Side-chain swaps in a nanobody against an Actinomycetota transposase

The target was a transposase from Actinomycetota, possibly a single domain of the protein. The site considered here lay across several strands and their adjoining loops. Every structure and change in binding described below was predicted by computation, and none was observed in an experiment.

Target sequence: MADATERQALAEMTEERGWTRRVTDRVDIYLRGAARIRVIWQGEEAISGGSRYHDDGMEQYTRDLATVKGWLTH

Starting nanobody (VHH) sequence: EVQLVESGGGLVQPGGSLRLSCAASGFTVSSSGMGWFRQAPGQEREFVAWISSRSGRTYYSDSAKGRFTISRDNAKNTVYLQMNSLKPEDTGVYFCAKINIDTSDPDYDDSWGQGTQVTVSS

A model of the two together, with the target as the first chain:
Amino acid sequence: MADATERQALAEMTEERGWTRRVTDRVDIYLRGAARIRVIWQGEEAISGGSRYHDDGMEQYTRDLATVKGWLTH
Amino acid sequence: EVQLVESGGGLVQPGGSLRLSCAASGFTVSSSGMGWFRQAPGQEREFVAWISSRSGRTYYSDSAKGRFTISRDNAKNTVYLQMNSLKPEDTGVYFCAKINIDTSDPDYDDSWGQGTQVTVSS
Repeated sequence: MADATERQALAEMTEERGWTRRVTDRVDIYLRGAARIRVIWQGEEAISGGSRYHDDGMEQYTRDLATVKGWLTH
Repeated sequence: EVQLVESGGGLVQPGGSLRLSCAASGFTVSSSGMGWFRQAPGQEREFVAWISSRSGRTYYSDSAKGRFTISRDNAKNTVYLQMNSLKPEDTGVYFCAKINIDTSDPDYDDSWGQGTQVTVSS
């Protein structure tokens, strides 16, 4: 859909891959099993931070949306 | 107001040790996930170490495992990073961060300190 924002497009793409999304204001938390990915949006087209966790442990941090997309498509 | 103030950075020779401190105010360090990150010039900020809020379990990047130890002192509201066997590749600005994964918290942004410089060179 050419009309979807980056945030909306990511949410739609990840749903088919088994991620559950929790939304609080500009933060999306994606959950799948023990995996958790937290995305902080700056508007609807860019992120100010992304972090990836397994259980309670952080695995990676990024400020690059493409890296976050890679995590959520794996 | 959440504030994080890093200290303990400096110049050290390869193989040396440093202990970084992160003094926190405006929240209790045990109530949130806390982490250390580093950034070299021209590079993306990189995860180094993390301590979970409730369990207190510690986690490390591959580059930090076996050399660095994150800990916290709840009485001092302070998080530490003990860095041993330092290498030139460890050079960078080290940031402490409060990373809140609980969506019920009204402040959902990550909080960062201003950073402390660590330089490892001969």

Residues are numbered sequentially along each chain, without antibody-specific numbering. Each design was made from the best one so far, called the reference, and compared with it. The starting nanobody could not be placed reliably on the target, so its contacts were unknown.

The first design carried D109W, which exchanged an acid in the binder's CDR3 loop for a large aromatic side chain. Its predicted affinity was compromised. No dependable pose emerged to explain the loss.

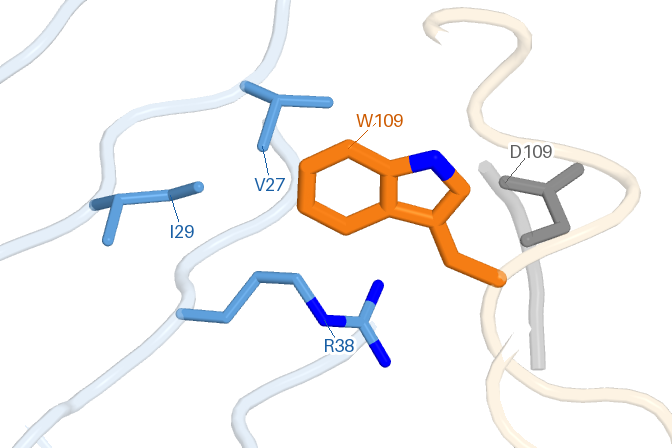
D109W near target V27, I29 and R38, with the old binder laid onto the new pose (old side chain gray, new side chain orange, target residues blue). Here and below, any dashes link polar atoms that lie close in one sampled model; a bond that most other predictions lack is treated as absent in the text.

The next design combined D109W with T103Q and D110Q, removing neighbouring negative charges from CDR3. The variant was predicted to be affinity-lowering. Its placement was uncertain, and no swap could be singled out.

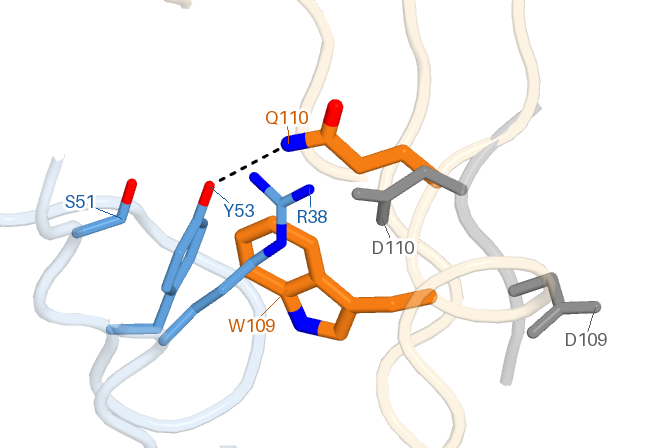
D109W and D110Q near target R38, S51 and Y53, with the old binder laid onto the new pose.

In CDR2, W50K replaced a broad aromatic ring with a flexible, positively charged chain. Following this swap, modelled binding was reduced. The ring may have offered useful packing surface, but there was no reliable pose to confirm this.

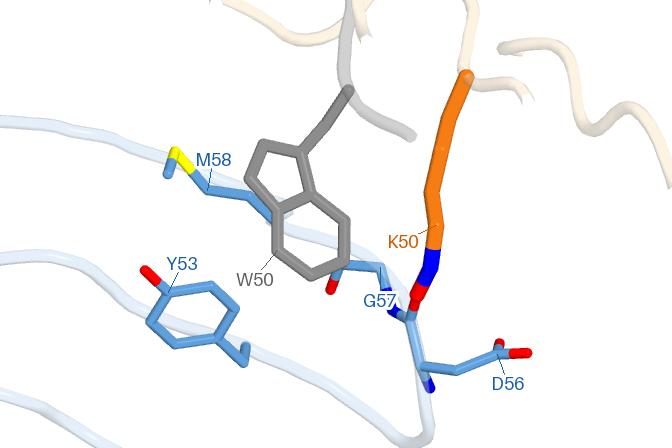
W50K beside target Y53, D56, G57 and M58.

I99Q put a polar amide in place of a branched hydrophobic side chain in CDR3. Computed affinity fell. The pose remained unresolved, so a preference for nonpolar character here was only a tentative inference.

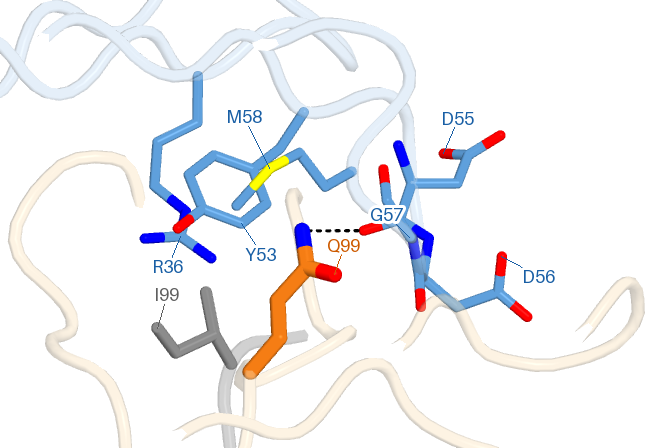
I99Q near target R36, Y53 and M58, with the old binder laid onto the new pose.

D110R reversed a charge in CDR3. The prediction classed this variant as affinity-lowering, without trustworthy contacts to show why.

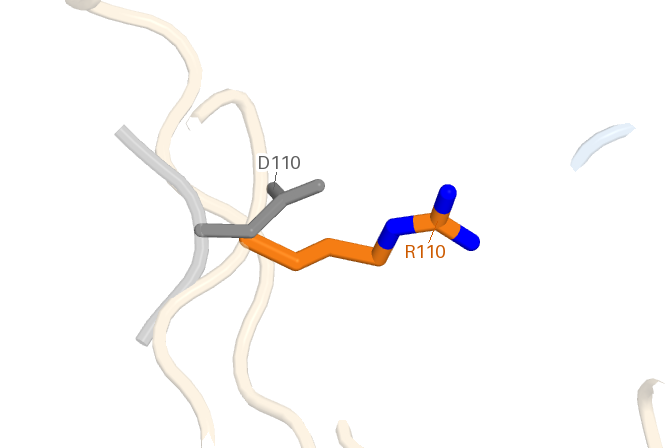
D110R, with the old binder laid onto the new pose and no target residue near enough to draw.

Another design joined W50F, a smaller ring in CDR2, with N100A and I101F in CDR3. After these swaps, binding was expected to be weaker. The complex stayed poorly defined, and their effects could not be separated.

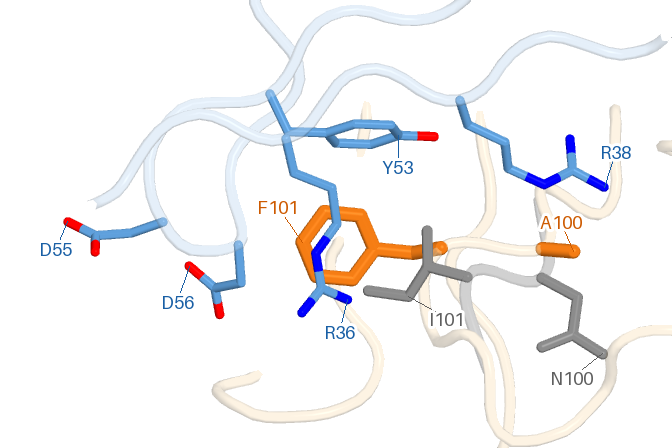
I101F and N100A beside target R36, R38, Y53, D55 and D56.

Y59V removed a CDR2 ring, while I101N added polarity and D109K reversed a charge in CDR3. Predicted affinity for the combination was compromised, again with no settled pose to interpret.

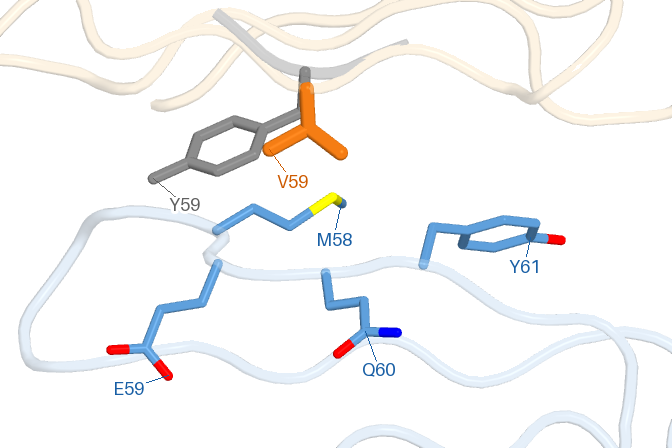
Y59V near target M58, E59, Q60 and Y61, with the old binder laid onto the new pose.

S52D added an acid to CDR2, alongside the conservative CDR3 swaps I99L and N100Q. This variant was modelled as roughly affinity-preserving. It still lacked a reliable placement, and the starting nanobody remained the reference.

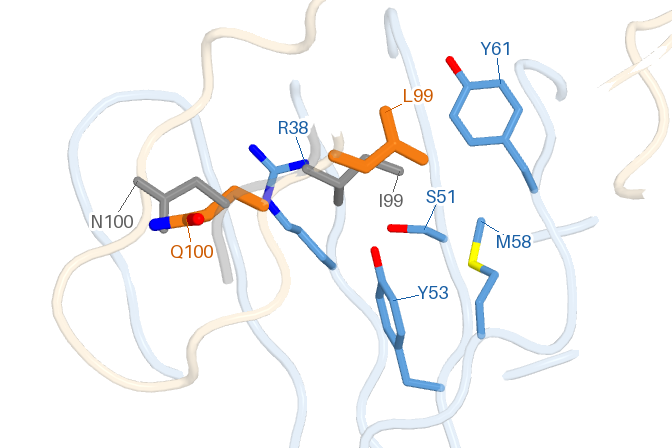
I99L and N100Q beside target R38, S51, Y53, M58 and Y61.

W50L, S52K and N100W took a ring from CDR2, gave that loop a positive charge and added a ring to CDR3. Following these swaps, computed binding was reduced, for reasons the uncertain structure could not reveal.

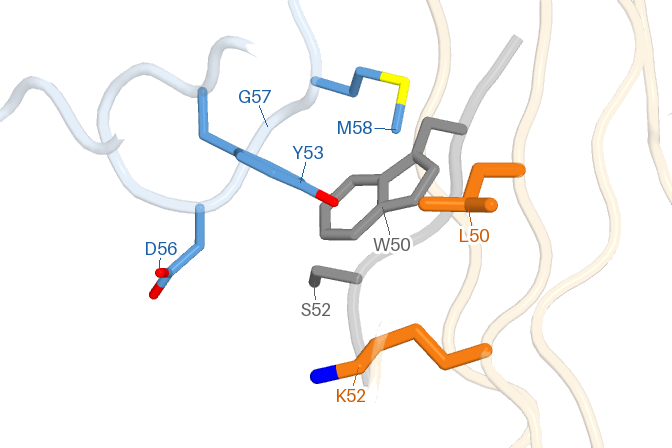
W50L and S52K beside target Y53, D56, G57 and M58.

T103N exchanged a CDR3 threonine, whose contacts were unknown, for asparagine. Predicted affinity improved greatly, and this design became the reference. The binder now had a defined pose, in which N103 hydrogen-bonded to target T24 and R38 and lay against T24 and V27. A short amide can both donate and accept hydrogen bonds, and it plausibly had the reach to link these partners and anchor the loop.

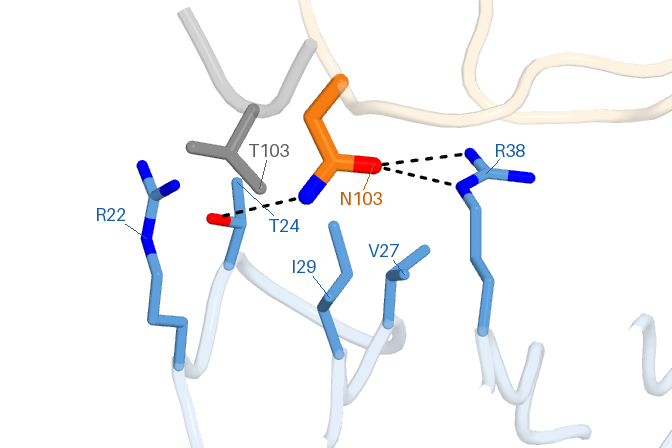
T103N beside target R22, T24, V27, I29 and R38.

I99M altered a binder isoleucine that rested against target M58 and Y61. The variant was predicted to be affinity-enhancing and was carried forward. M99 touched only Y61, while binder F47 gained contact with target Q60 and binder N103 with target I29. Hydrogen bonds were lost from the binder's D102 backbone to target R38 and from binder D110 to target Y61. Unbranched methionine may have let the surfaces settle together, although this mixed exchange of contacts did not clearly explain the gain.

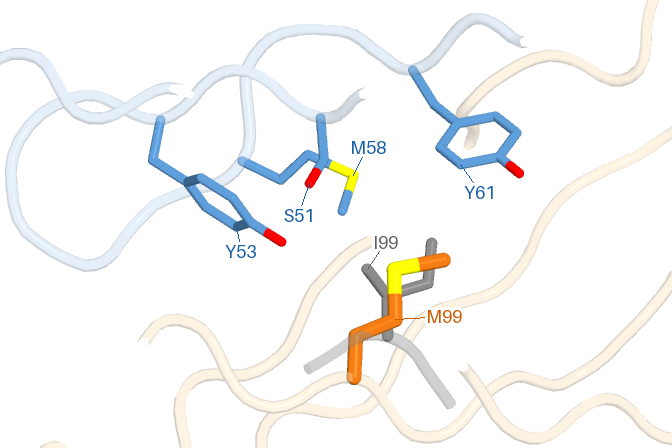
I99M beside target S51, Y53, M58 and Y61.

S53A, N100Q and Y108L came together. Binder S53, in CDR2, had no lasting target contact; in CDR3, the N100 backbone hydrogen-bonded to target R38, and Y108 lay across target T24, D25, R26 and V27. Following these swaps, modelled binding was enhanced, and all three entered the reference. A53 still had no steady partner, whereas Q100 kept the backbone bond and also packed against R38. L108 retained contact with T24 and V27 and formed its own backbone bond to R38, and that of binder D102 returned. Closer engagement of the arginine probably helped, though no individual swap could be credited.

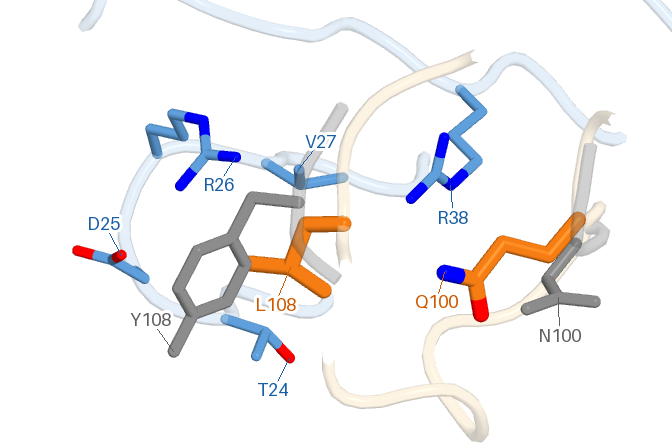
Y108L and N100Q beside target T24, D25, R26, V27 and R38.

The next design carried S52Y, S55H and D102Q. Binder S52 had hydrogen-bonded to and packed against target D56, which binder S55 only grazed, and the D102 backbone had bonded to target R38. Computed affinity was severely compromised, and the binder could no longer be placed reliably. Larger rings may have crowded D56, but a contribution from D102Q could not be excluded.

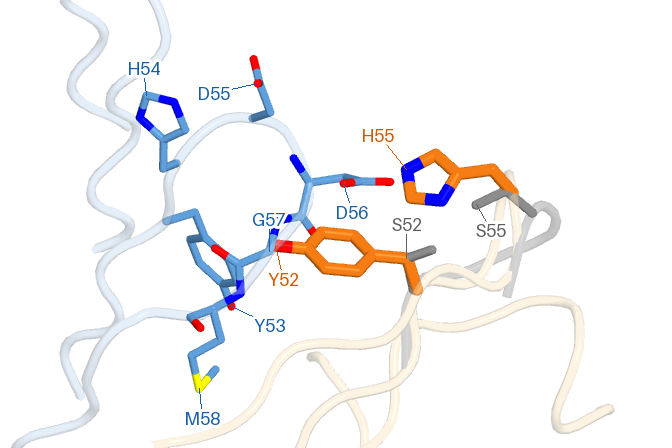
S52Y and S55H near target Y53, H54, D55 and D56, with the variant laid onto the earlier design's pose.

L108Q changed the binder leucine that sat against target T24 and V27 and bonded through its backbone to R38. The prediction marked this variant as affinity-lowering. Q108 merely brushed R38, which also lost its packing with binder Q100 and its bond to the D102 backbone, and binder N103 no longer packed against T24. Leucine's nonpolar contact therefore seemed to support the surrounding loop.

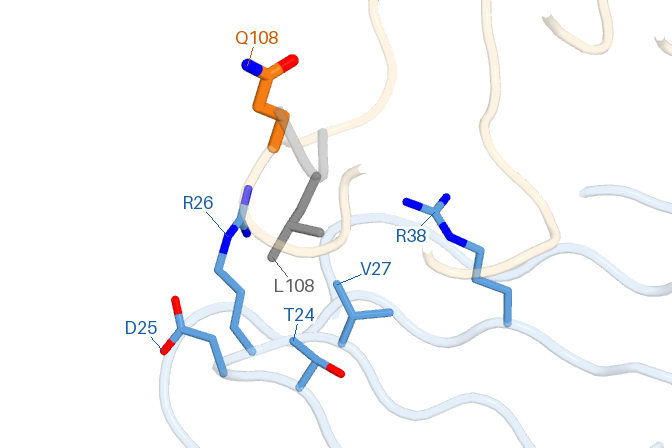
L108Q beside target T24, D25, R26, V27 and R38.

D102I, N103W and L108D replaced CDR3 residues that all hydrogen-bonded to target R38. N103 also bonded to target T24 and touched V27 and I29, while L108 covered T24 and V27. After these swaps, expected binding was reduced. I102 had no persistent contact, W103 only skimmed target R22 and I29, and D108 lay against target R26. Binder M99 gained contact with target M58, but Q100 lost its packing on target R38, and I101 lost both its packing and its backbone bond to target R36. Bulk at 103 and charge at 108 may each have displaced the loop, though neither was tested alone.

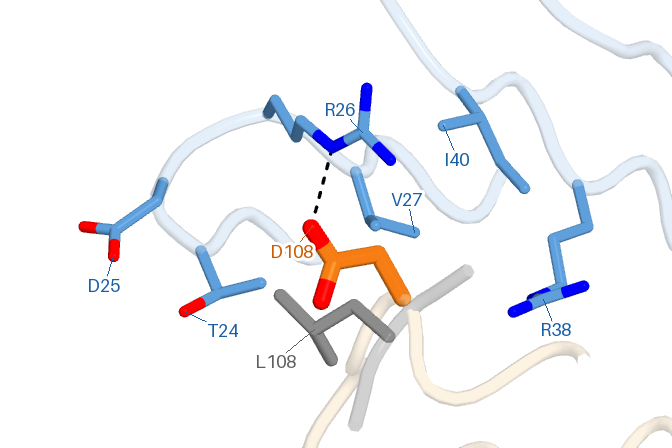
L108D beside target T24, D25, R26, V27, R38 and I40.

M99F put a rigid ring in place of the binder methionine that touched target Y61. Predicted affinity fell sharply. F99 reached target S51 and M58 as well as Y61, and binder P106 met target T24. However, binder Q100 lost its packing against target R38, binder I101 lost its packing against target R36 and Y53, and binder D107 approached the similarly charged target D25. The ring appeared to gain local contact at the expense of the rest of CDR3.

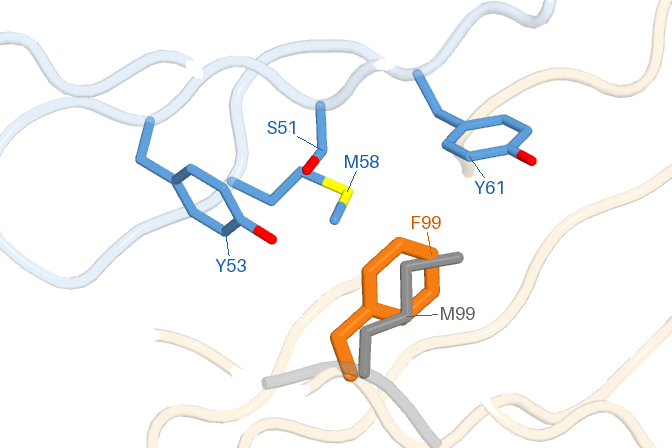
M99F beside target S51, Y53, M58 and Y61.

The best design overall carried S53A, I99M, N100Q, T103N and Y108L. It was predicted to bind far better than the starting nanobody, through a confidently modelled interface.

Final sequence: EVQLVESGGGLVQPGGSLRLSCAASGFTVSSSGMGWFRQAPGQEREFVAWISARSGRTYYSDSAKGRFTISRDNAKNTVYLQMNSLKPEDTGVYFCAKMQIDNSDPDLDDSWGQGTQVTVSS

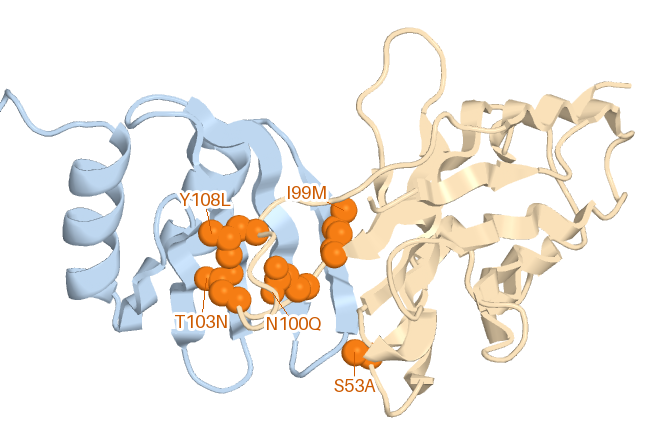
The whole final complex, with the target pale blue, the binder pale orange and the side chains that differ from the start as orange spheres.

Taken together, the predictions favoured a CDR3 gathered around target R38, which received backbone hydrogen bonds from binder positions 100, 102 and 108. The preferred side chains were a short amide at 103, a nonpolar leucine at 108 against target T24 and V27, and a flexible hydrophobic methionine at 99 against target Y61. Glutamine at 100 added packing, although it was never tested alone. Hydrophobic binder I101 lay against target R36, Y53 and D56, while the binder acids D109 and D110 formed salt bridges with target R26 and R38, respectively.

Outside CDR3, the favoured interface kept binder W50 over target Y53, G57 and M58, with the hydroxyl-bearing binder residues S52 and Y59 hydrogen-bonded to target D56. The framework aromatics F37, F47 and W112 covered the target stretch from M58 to Y61. The predictions disfavoured lysine at binder position 50, glutamine or phenylalanine at 99, glutamine at 108, tryptophan at 109 and charge reversal at 110. On the weaker evidence of combined swaps, they also argued against bulky residues at 52 and 103.